# Substitutions in a minibinder against a bacterial acetyltransferase

Target acetyltransferase: MADIKQGDHKFYTGEDENNPETVITYNDVSDDQIEINHTGVPSEMGGQGLGTALVEAVVNYARDNGKKVSATCPFAAKVIEKHPEFQDVYKG

Starting binder: PRRRVDFRDPEVRRRIRREFRRFAEEMERRFRRRGRRRQRLSRRFVFEDFMTYIIEIFEEEFPDEDFDVRELERALREMRPEFFRRYLRNFQ

In silico complex, binder last:
């Protein structure tokens, strides 16, 4: 039960936005599209679904704000492609 | 007790190299589609993204916890110079 928080162009866990335990970052491509460019889950936290939860947080943010999502990060792309429920906002 | 995945095994390391090459090719494709083939990549972010990616692949293949993620991380760190020299030279 990770408490995922929103920061400046990111979603993260941990107490310090500038030194997160886990993180997913994005950049603005346009007013209505964001792009995931990095997903960081430490090896000791792998296998807990945190990567998927971080991607879901970005997808939910985009959906709630009328935005589409693309990814340069292959992990994020893999997660979205495996989860049909994330694909309503996904552009590749 | 079951025999754990041995990350010193040449076959296991060949698998990791194959996955990294696939990861790097996908990343290059996504940057090329966006006209950013020459965008500089943070080595820290690329390595973190790949660790996130490869851990999920191994968890899918070995779902009964037959591997030690710390041993995987150690192997990845040993192989890191090879990854950047051989597979990411086009991302400078």
């Amino acid at each position: 039960m990770a408490d995922i928080k929103q920061g400046d162009h990111k979603f993260y866990t941990g107490e310090d936005e500038n030194n997160p335990e886990t993180v997913i970052t994005y950049n603005d491509v346009s007013d209505d599209q964001i792009e995931i460019n990095h997903t960081g889950v430490p090896s000791e936290m792998g296998g807990q679904g945190l990567g998927t939860a971080l991607v879901e947080a970005v997808v939910n943010y985009a959906r709630d704000n009328g935005k589409k999502v693309s990814a340069t990060c292959p992990f994020a792309a893999k997660v979205i492609e495996k989860h049909p429920e994330f694909q309503d906002v996904y552009k590749g | 007790p079951r025999r754990r995945v041995d990350f010193r095994d040449p076959e296991v390391r060949r698998r990791i190299r194959r996955e990294f090459r696939r990861f790097a090719e996908e990343m290059e494709r996504r940057f090329r589609r966006r006209g950013r083939r020459r965008q500089r990549l943070s080595r820290r972010f690329v390595f973190e993204d790949f660790m996130t990616y490869i851990i999920e692949i191994f968890e899918e293949e070995f779902p009964d916890e037959d591997f030690d993620v710390r041993e995987l991380e150690r192997a990845l760190r040993e192989m890191r110079p090879e990854f950047f020299r051989r597979y990411l030279r086009n991302f400078q």

All structures and binding calls here are computed predictions, not measurements.

## R30T

Binder Arg30, in helix 1, hydrogen-bonds to the backbone of target Ala71 and Gly92, rests against Thr72 and forms a salt bridge with Glu81. The predicted binding call for R30T is a large loss against the starting design, which remains the parent sequence. The variant cannot be placed reliably on the target. Threonine probably lacks the reach and charge to link these sites.

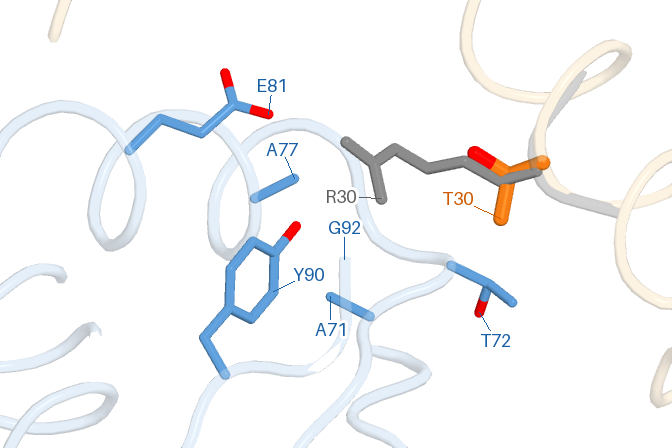
R30T (old side chain gray, new orange) is shown with target Ala71, Thr72, Glu81 and Gly92 (blue). Here and below, any dashes link polar atoms that lie close in one sampled model; the description keeps to bonds found in a majority of the models.

## D49Y

Binder Asp49, in helix 2, lies against target His38 and hydrogen-bonds to it and to the Thr39 backbone. Carrying D49Y, the binder is predicted to be greatly impaired relative to the parent sequence. No dependable complex emerges, suggesting that a bulky ring cannot replace this compact hydrogen-bond acceptor.

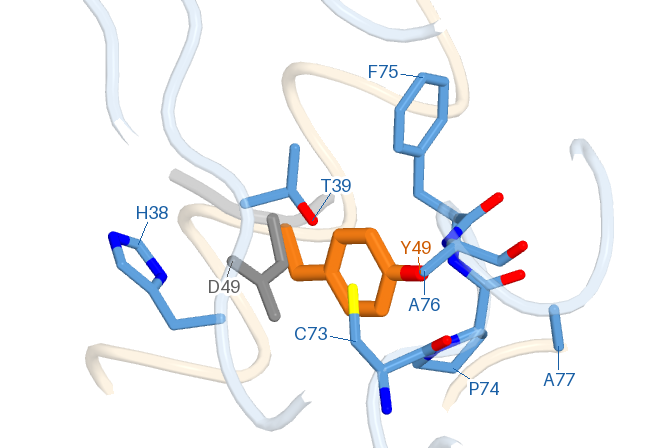
D49Y is overlaid on the parent's pose near target His38, Thr39 and Cys73.

## E59P

Binder Glu59, late in helix 2, hydrogen-bonds to the backbone of target Gly47. Following E59P, the target is expected to be bound far better, and the variant becomes the parent sequence.

Pro59 makes no lasting contact itself. Binder Glu56 takes over the Gly47 bond, while Asp49 gains target Cys73 and Ile57 gains target Phe75. Binder Arg30, Arg34 and Tyr53 lose their links to target Gly92, Ala71 and Lys78, respectively. Proline interrupts helical hydrogen bonding, so it may reshape the end of helix 2 and seat its neighbors better.

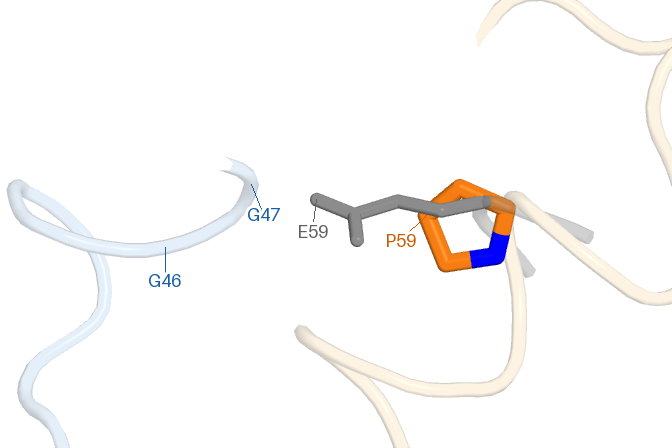
E59P is shown with target Gly46 and Gly47.

## R36H/I55T/I57L

Binder Arg36, in a loop, pairs with target Glu35. In helix 2, Ile55 contacts target Ser43 and Gly46, and Ile57 contacts target Phe75 and Lys78. The computed call is essentially no change, and the parent sequence is retained. His36 hydrogen-bonds to Glu35, Thr55 keeps Ser43, and Leu57 keeps both partners, which may explain the tolerance.

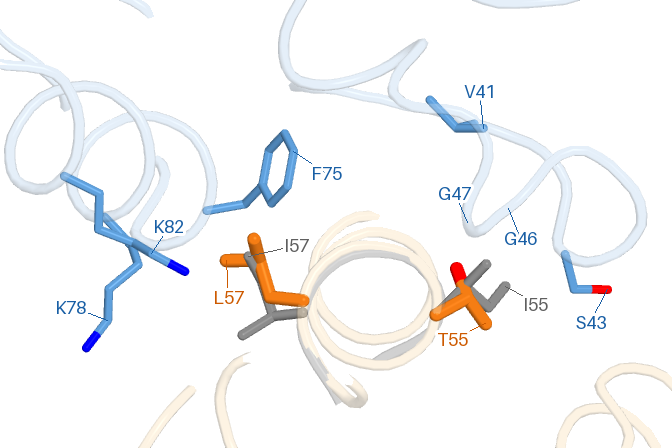
I55T and I57L are shown with target Ser43, Gly46, Phe75 and Lys78.

## E26S

Binder Glu26, in helix 1, rests against target Pro74. With E26S, modelled binding is much weaker than the parent's. Ser26 only grazes Pro74, and binder Asp49 loses target Cys73. The longer glutamate side chain probably helps cover the proline ring.

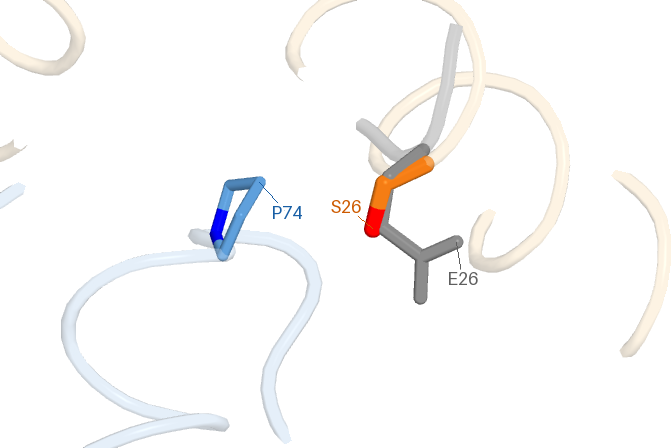
E26S is shown with target Pro74.

## R34F/F45Y/T52M

Binder loop residue Arg34 pairs with target Glu35 and bonds to the Gly92 backbone. In helix 2, Phe45 contacts target His38, while Thr52 bonds to the backbone of target Thr39 and Val41 and touches Phe75. After these substitutions, the target is predicted to be bound far worse. The binder's placement is uncertain. Lost polar contacts at positions 34 and 52 are plausible causes, but neither is isolated.

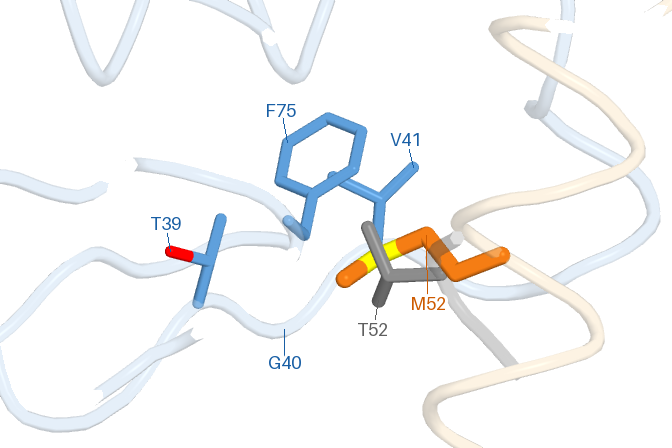
T52M is shown with target Thr39, Val41 and Phe75.

## M27E

Binder Met27, in helix 1, lies against target Pro74. The predicted call for M27E is a large loss, with no reliable binding mode. A charged carboxylate is probably costly to bury against this nonpolar ring.

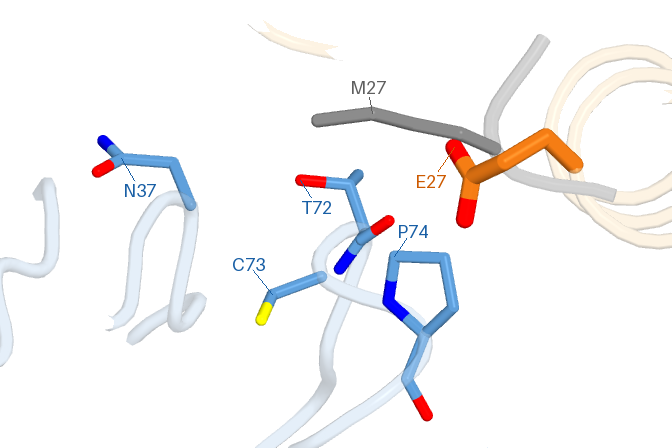
M27E is shown with target Thr72, Cys73 and Pro74.

## I57N/V69L/E73V

Binder Ile57 contacts target Phe75 and Lys78. In helix 3, Val69 and Glu73 touch target Ser43, and Glu73 also hydrogen-bonds to it while sitting near the like-charged target Glu44. Carrying these substitutions, the binder is predicted to be severely impaired. No convincing complex forms. Losing a hydrophobic contact and a hydrogen bond may outweigh any relief of repulsion.

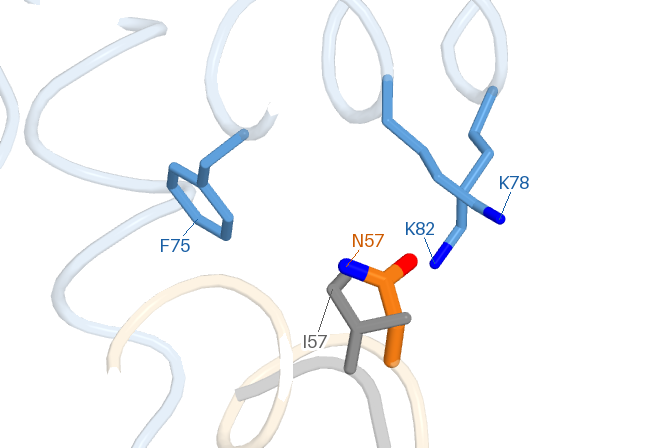
I57N is shown with target Phe75, Lys78 and Lys82.

## R30Y/D49N/E60W

Binder Arg30 engages target Ala71, Thr72 and Glu81, Asp49 engages target His38, Thr39 and Cys73, and Glu60 in helix 2 pairs with target Lys82. Following these substitutions, the target is expected to be bound far worse. The model finds no dependable arrangement. All the replacements remove a charge, and their effects cannot be separated.

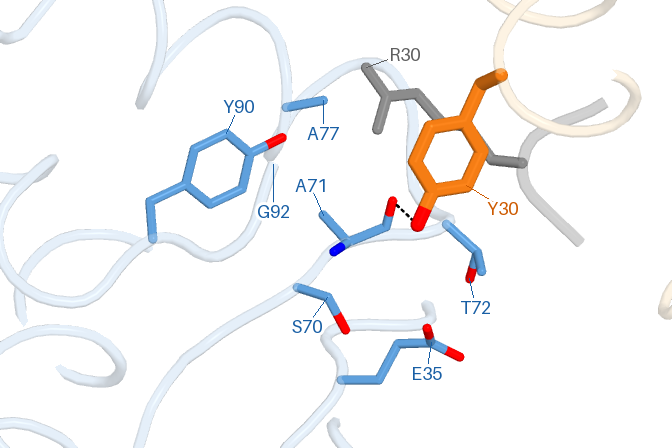
R30Y is shown with target Ala71, Thr72 and Gly92.

## M51E/E60D/R86W

Binder Met51 (helix 2) and Arg86 (helix 3) have no persistent target contact, while Glu60 pairs with target Lys82. The predicted call is a clear gain, and this variant becomes the parent sequence.

Glu51 hydrogen-bonds to both the backbone and side chain of target Ser43. Asp60 scarcely reaches Lys82, and Trp86 stays off the target. Binder Arg33 gains a bond to target Ala71, Glu48 bonds to target His38, and Phe45 reaches target Asn37, though Arg34 loses target Gly92. The Ser43 bonds are an appealing explanation, but no variant isolates them.

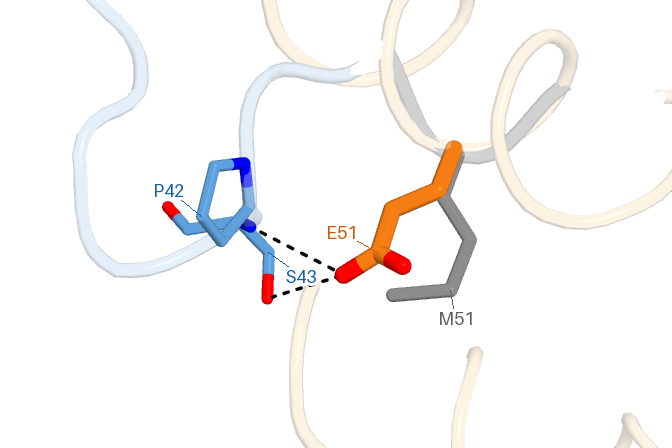
M51E is shown with target Pro42 and Ser43.

## F23I/F45Q/D60E

Binder Phe23, in helix 1, contacts target Pro74, Phe45 covers target Asn37 and His38, and Asp60 grazes target Lys82. With these substitutions, computed binding is greatly impaired relative to the new parent. Ile23 keeps Pro74, Gln45 bonds to the Asn37 backbone, and Glu60 restores the salt bridge. However, binder Glu26 loses Pro74 and Glu48 loses its His38 bond. The recovered charge pair apparently cannot offset the removal of the aromatic rings.

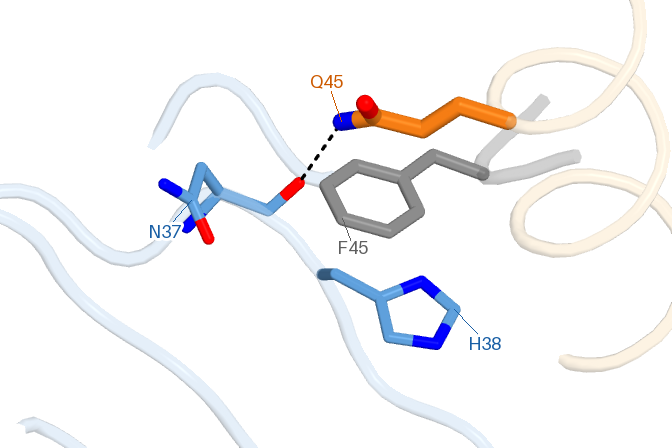
F45Q is shown with target Asn37 and His38.

## E26M/D49T/E73L

Binder Glu26 touches target Pro74, Asp49 bonds to target His38 and Thr39, and Glu73 bonds to target Ser43. After these substitutions, the target is predicted to be bound far worse. The binder has no well-defined position. The result fits a need for aspartate at position 49, although the other substitutions may contribute.

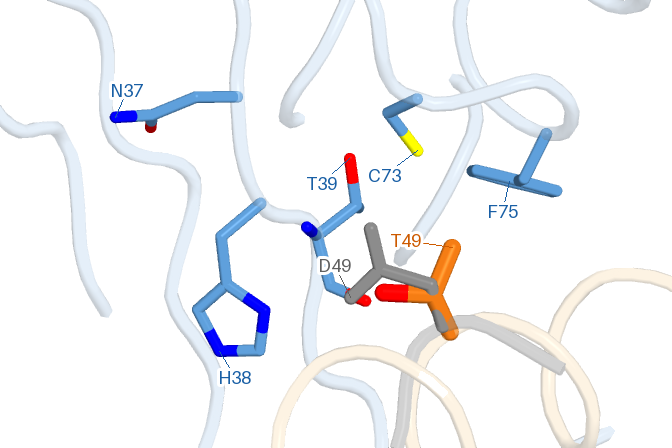
D49T is overlaid on the parent's pose near target His38, Thr39 and Cys73.

## R30L

Binder Arg30 bonds to target Ala71, touches Thr72 and pairs with Glu81. The modelled call for R30L is a large loss. Leu30 contacts Thr72 and Pro74 but supplies neither polar interaction, and binder Arg33 and Arg34 lose bonds to target Ala71 and Ser70. Nonpolar contact alone seems insufficient here.

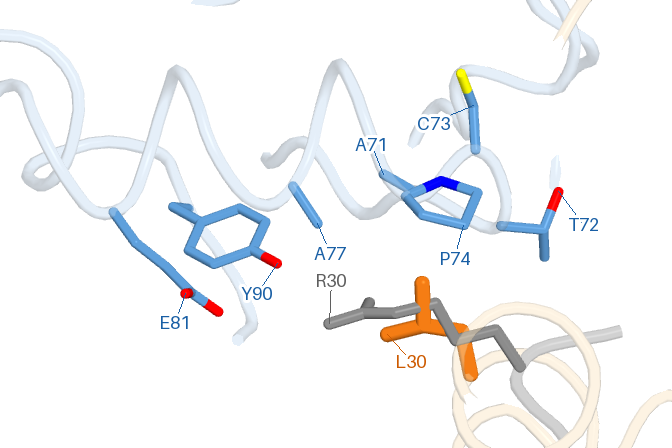
R30L is shown with target Ala71, Thr72, Pro74 and Glu81.

## F23I/R33G/R34G

Binder Phe23 contacts target Pro74. Arg33, at the end of helix 1, bonds to the backbone of target Ala71 and Gly92, and Arg34 engages target Val29, Glu35 and Ser70. Carrying these substitutions, the binder is predicted to be much weakened. Ile23 keeps Pro74, but binder Glu26 again loses it, and neither glycine holds a contact. Lost arginine bonds and added backbone flexibility could both contribute.

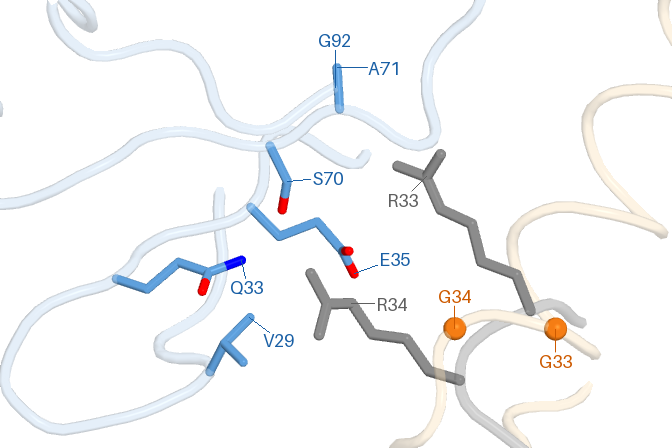
R33G and R34G are shown with target Glu35, Ser70, Ala71 and Gly92.

## R30Q/Y53W/I57T

Binder Arg30 links target Ala71, Thr72 and Glu81. In helix 2, Tyr53 only brushes target Phe75, while Ile57 lies against Phe75 and Lys78. Following these substitutions, the target is expected to be bound far worse. No reliable complex is obtained. Glutamine cannot form the Glu81 salt bridge, consistent with the other position 30 variants, but it is not tested alone.

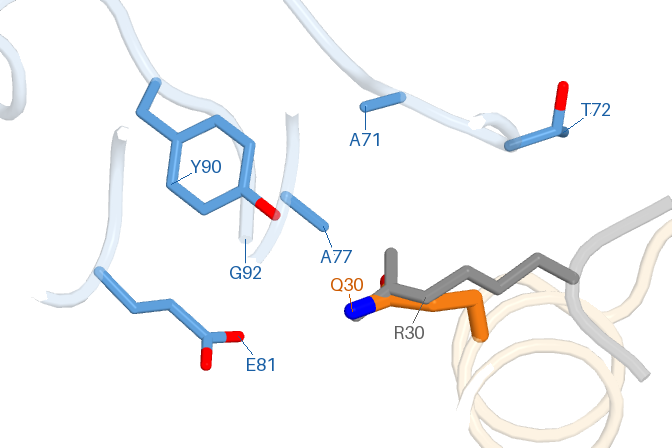
R30Q is shown with target Ala71, Thr72 and Glu81.

## Y53F

Binder Tyr53 makes only marginal contact with target Phe75. The predicted call for Y53F, which removes just a hydroxyl, is a large loss. Phe53 sits against Phe75, while binder Arg33, Arg34 and Phe45 lose links to target Ala71, Ser70 and Asn37, respectively. The local contacts do not explain so large an effect.

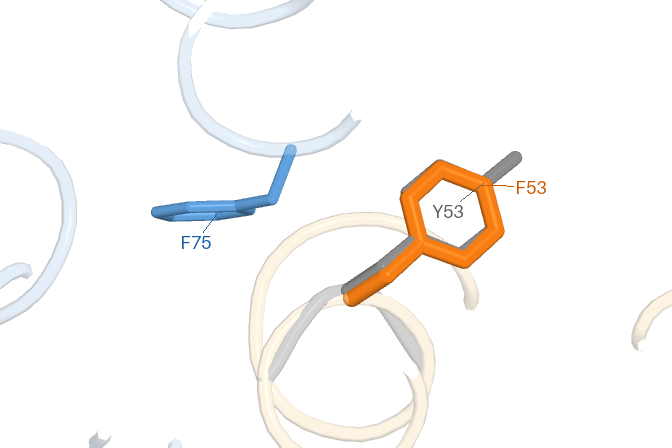
Y53F is shown with target Phe75.

## R36L/F45E/E51Q

Binder Arg36 pairs with target Glu35, Phe45 covers target Asn37 and His38, and Glu51 bonds to target Ser43. With these substitutions, modelled binding is severely impaired. Leu36 loses contact, Glu45 keeps only His38, and Gln51 hardly reaches Ser43. Weakening several sites together probably accounts for the decline.

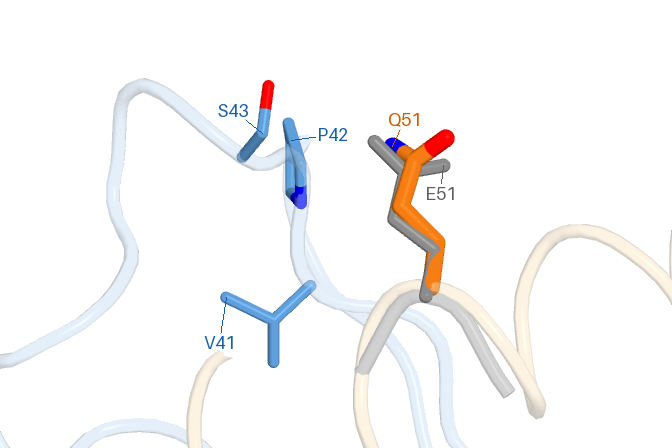
E51Q is shown with target Val41, Pro42 and Ser43.

## M27Q/R33M/E51Y

Binder Met27 contacts target Pro74, Arg33 bonds to target Ala71 and Gly92, and Glu51 bonds to target Ser43. After these substitutions, the target is predicted to be bound far worse. Gln27 retains Pro74, but Met33 and Tyr51 make no lasting contact. The missing hydrogen bonds are a likely cause, though their shares are unknown.

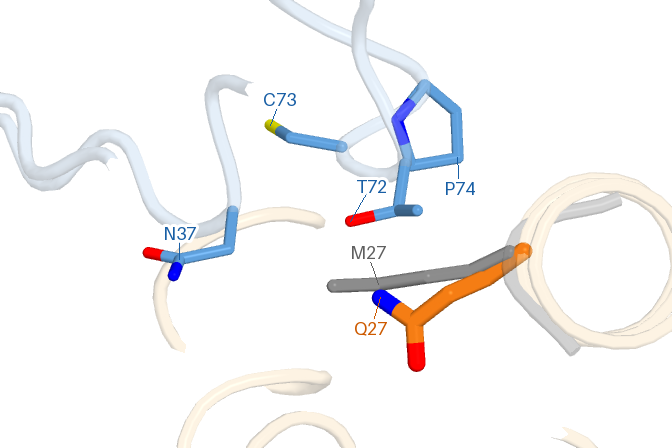
M27Q is shown with target Thr72, Cys73 and Pro74.

## M27H/E56S/E73T

Binder Met27 contacts target Pro74, Glu56 bonds to the target Gly47 backbone and touches Phe75, and Glu73 bonds to target Ser43. The computed call is a large loss. His27 keeps Pro74 and Thr73 keeps a Ser43 bond, but Ser56 retains only Phe75. Binder Arg34 replaces Arg33 at target Ala71 and Gly92, and binder Glu51 sits near the like-charged target Glu44. Any of these shifts could contribute.

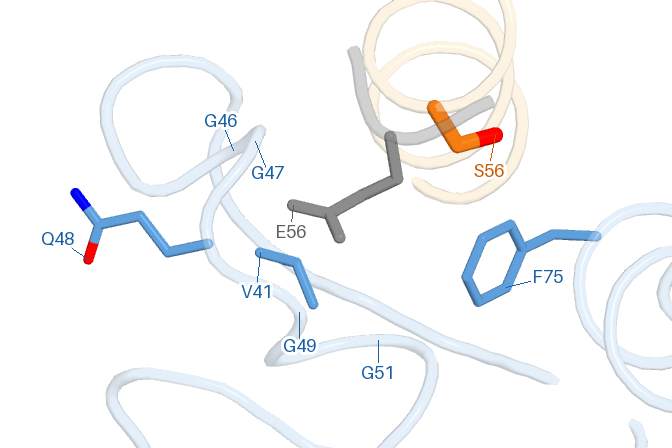
E56S is shown with target Gly46, Gly47 and Phe75.

## The resulting design

The best design carries M51E/E59P/E60D/R86W. It is predicted to bind far better than the starting design, with a confidently modelled interface.

Final binder: PRRRVDFRDPEVRRRIRREFRRFAEEMERRFRRRGRRRQRLSRRFVFEDFETYIIEIFPDEFPDEDFDVRELERALREMRPEFFRWYLRNFQ

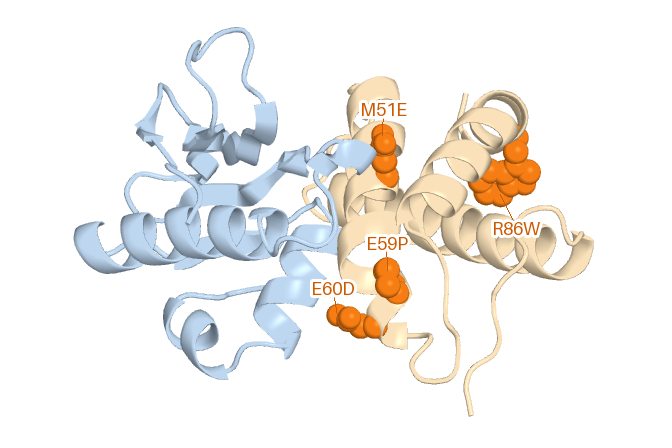
The final complex shows the target in pale blue, the binder in pale orange and the side chains that differ from the start as orange spheres.

## What the target wants from a binder

The predictions favor long, positive side chains facing target Glu35, Ser70, Ala71, Glu81 and Gly92. The evidence is strongest for binder Arg30, with Arg33 and Arg34 supported by combined substitutions. Target Pro74 is best covered by binder Phe23, Glu26 and Met27, and shortening position 26 or charging position 27 is disfavored.

Along helix 2, the predictions favor compact, acidic Asp49 at target His38 and Thr39, with aromatic Phe45 beside it. Binder Thr52 and Glu56 supply hydrogen bonds to the target backbone, and Glu51 and Glu73 bond to target Ser43, although none is tested alone. Position 57 appears to suit isoleucine or leucine against target Phe75. Proline is favored at position 59, probably for its effect on the backbone, and tyrosine is preferred to phenylalanine at position 53 for unclear reasons.

The main changes to avoid are bulk at position 49, loss of arginine at position 30 and replacing hydrogen-bonding side chains with nonpolar ones. The salt bridge to target Lys82 appears dispensable, and a combination of modest changes at binder positions 36, 55 and 57 leaves predicted binding about the same.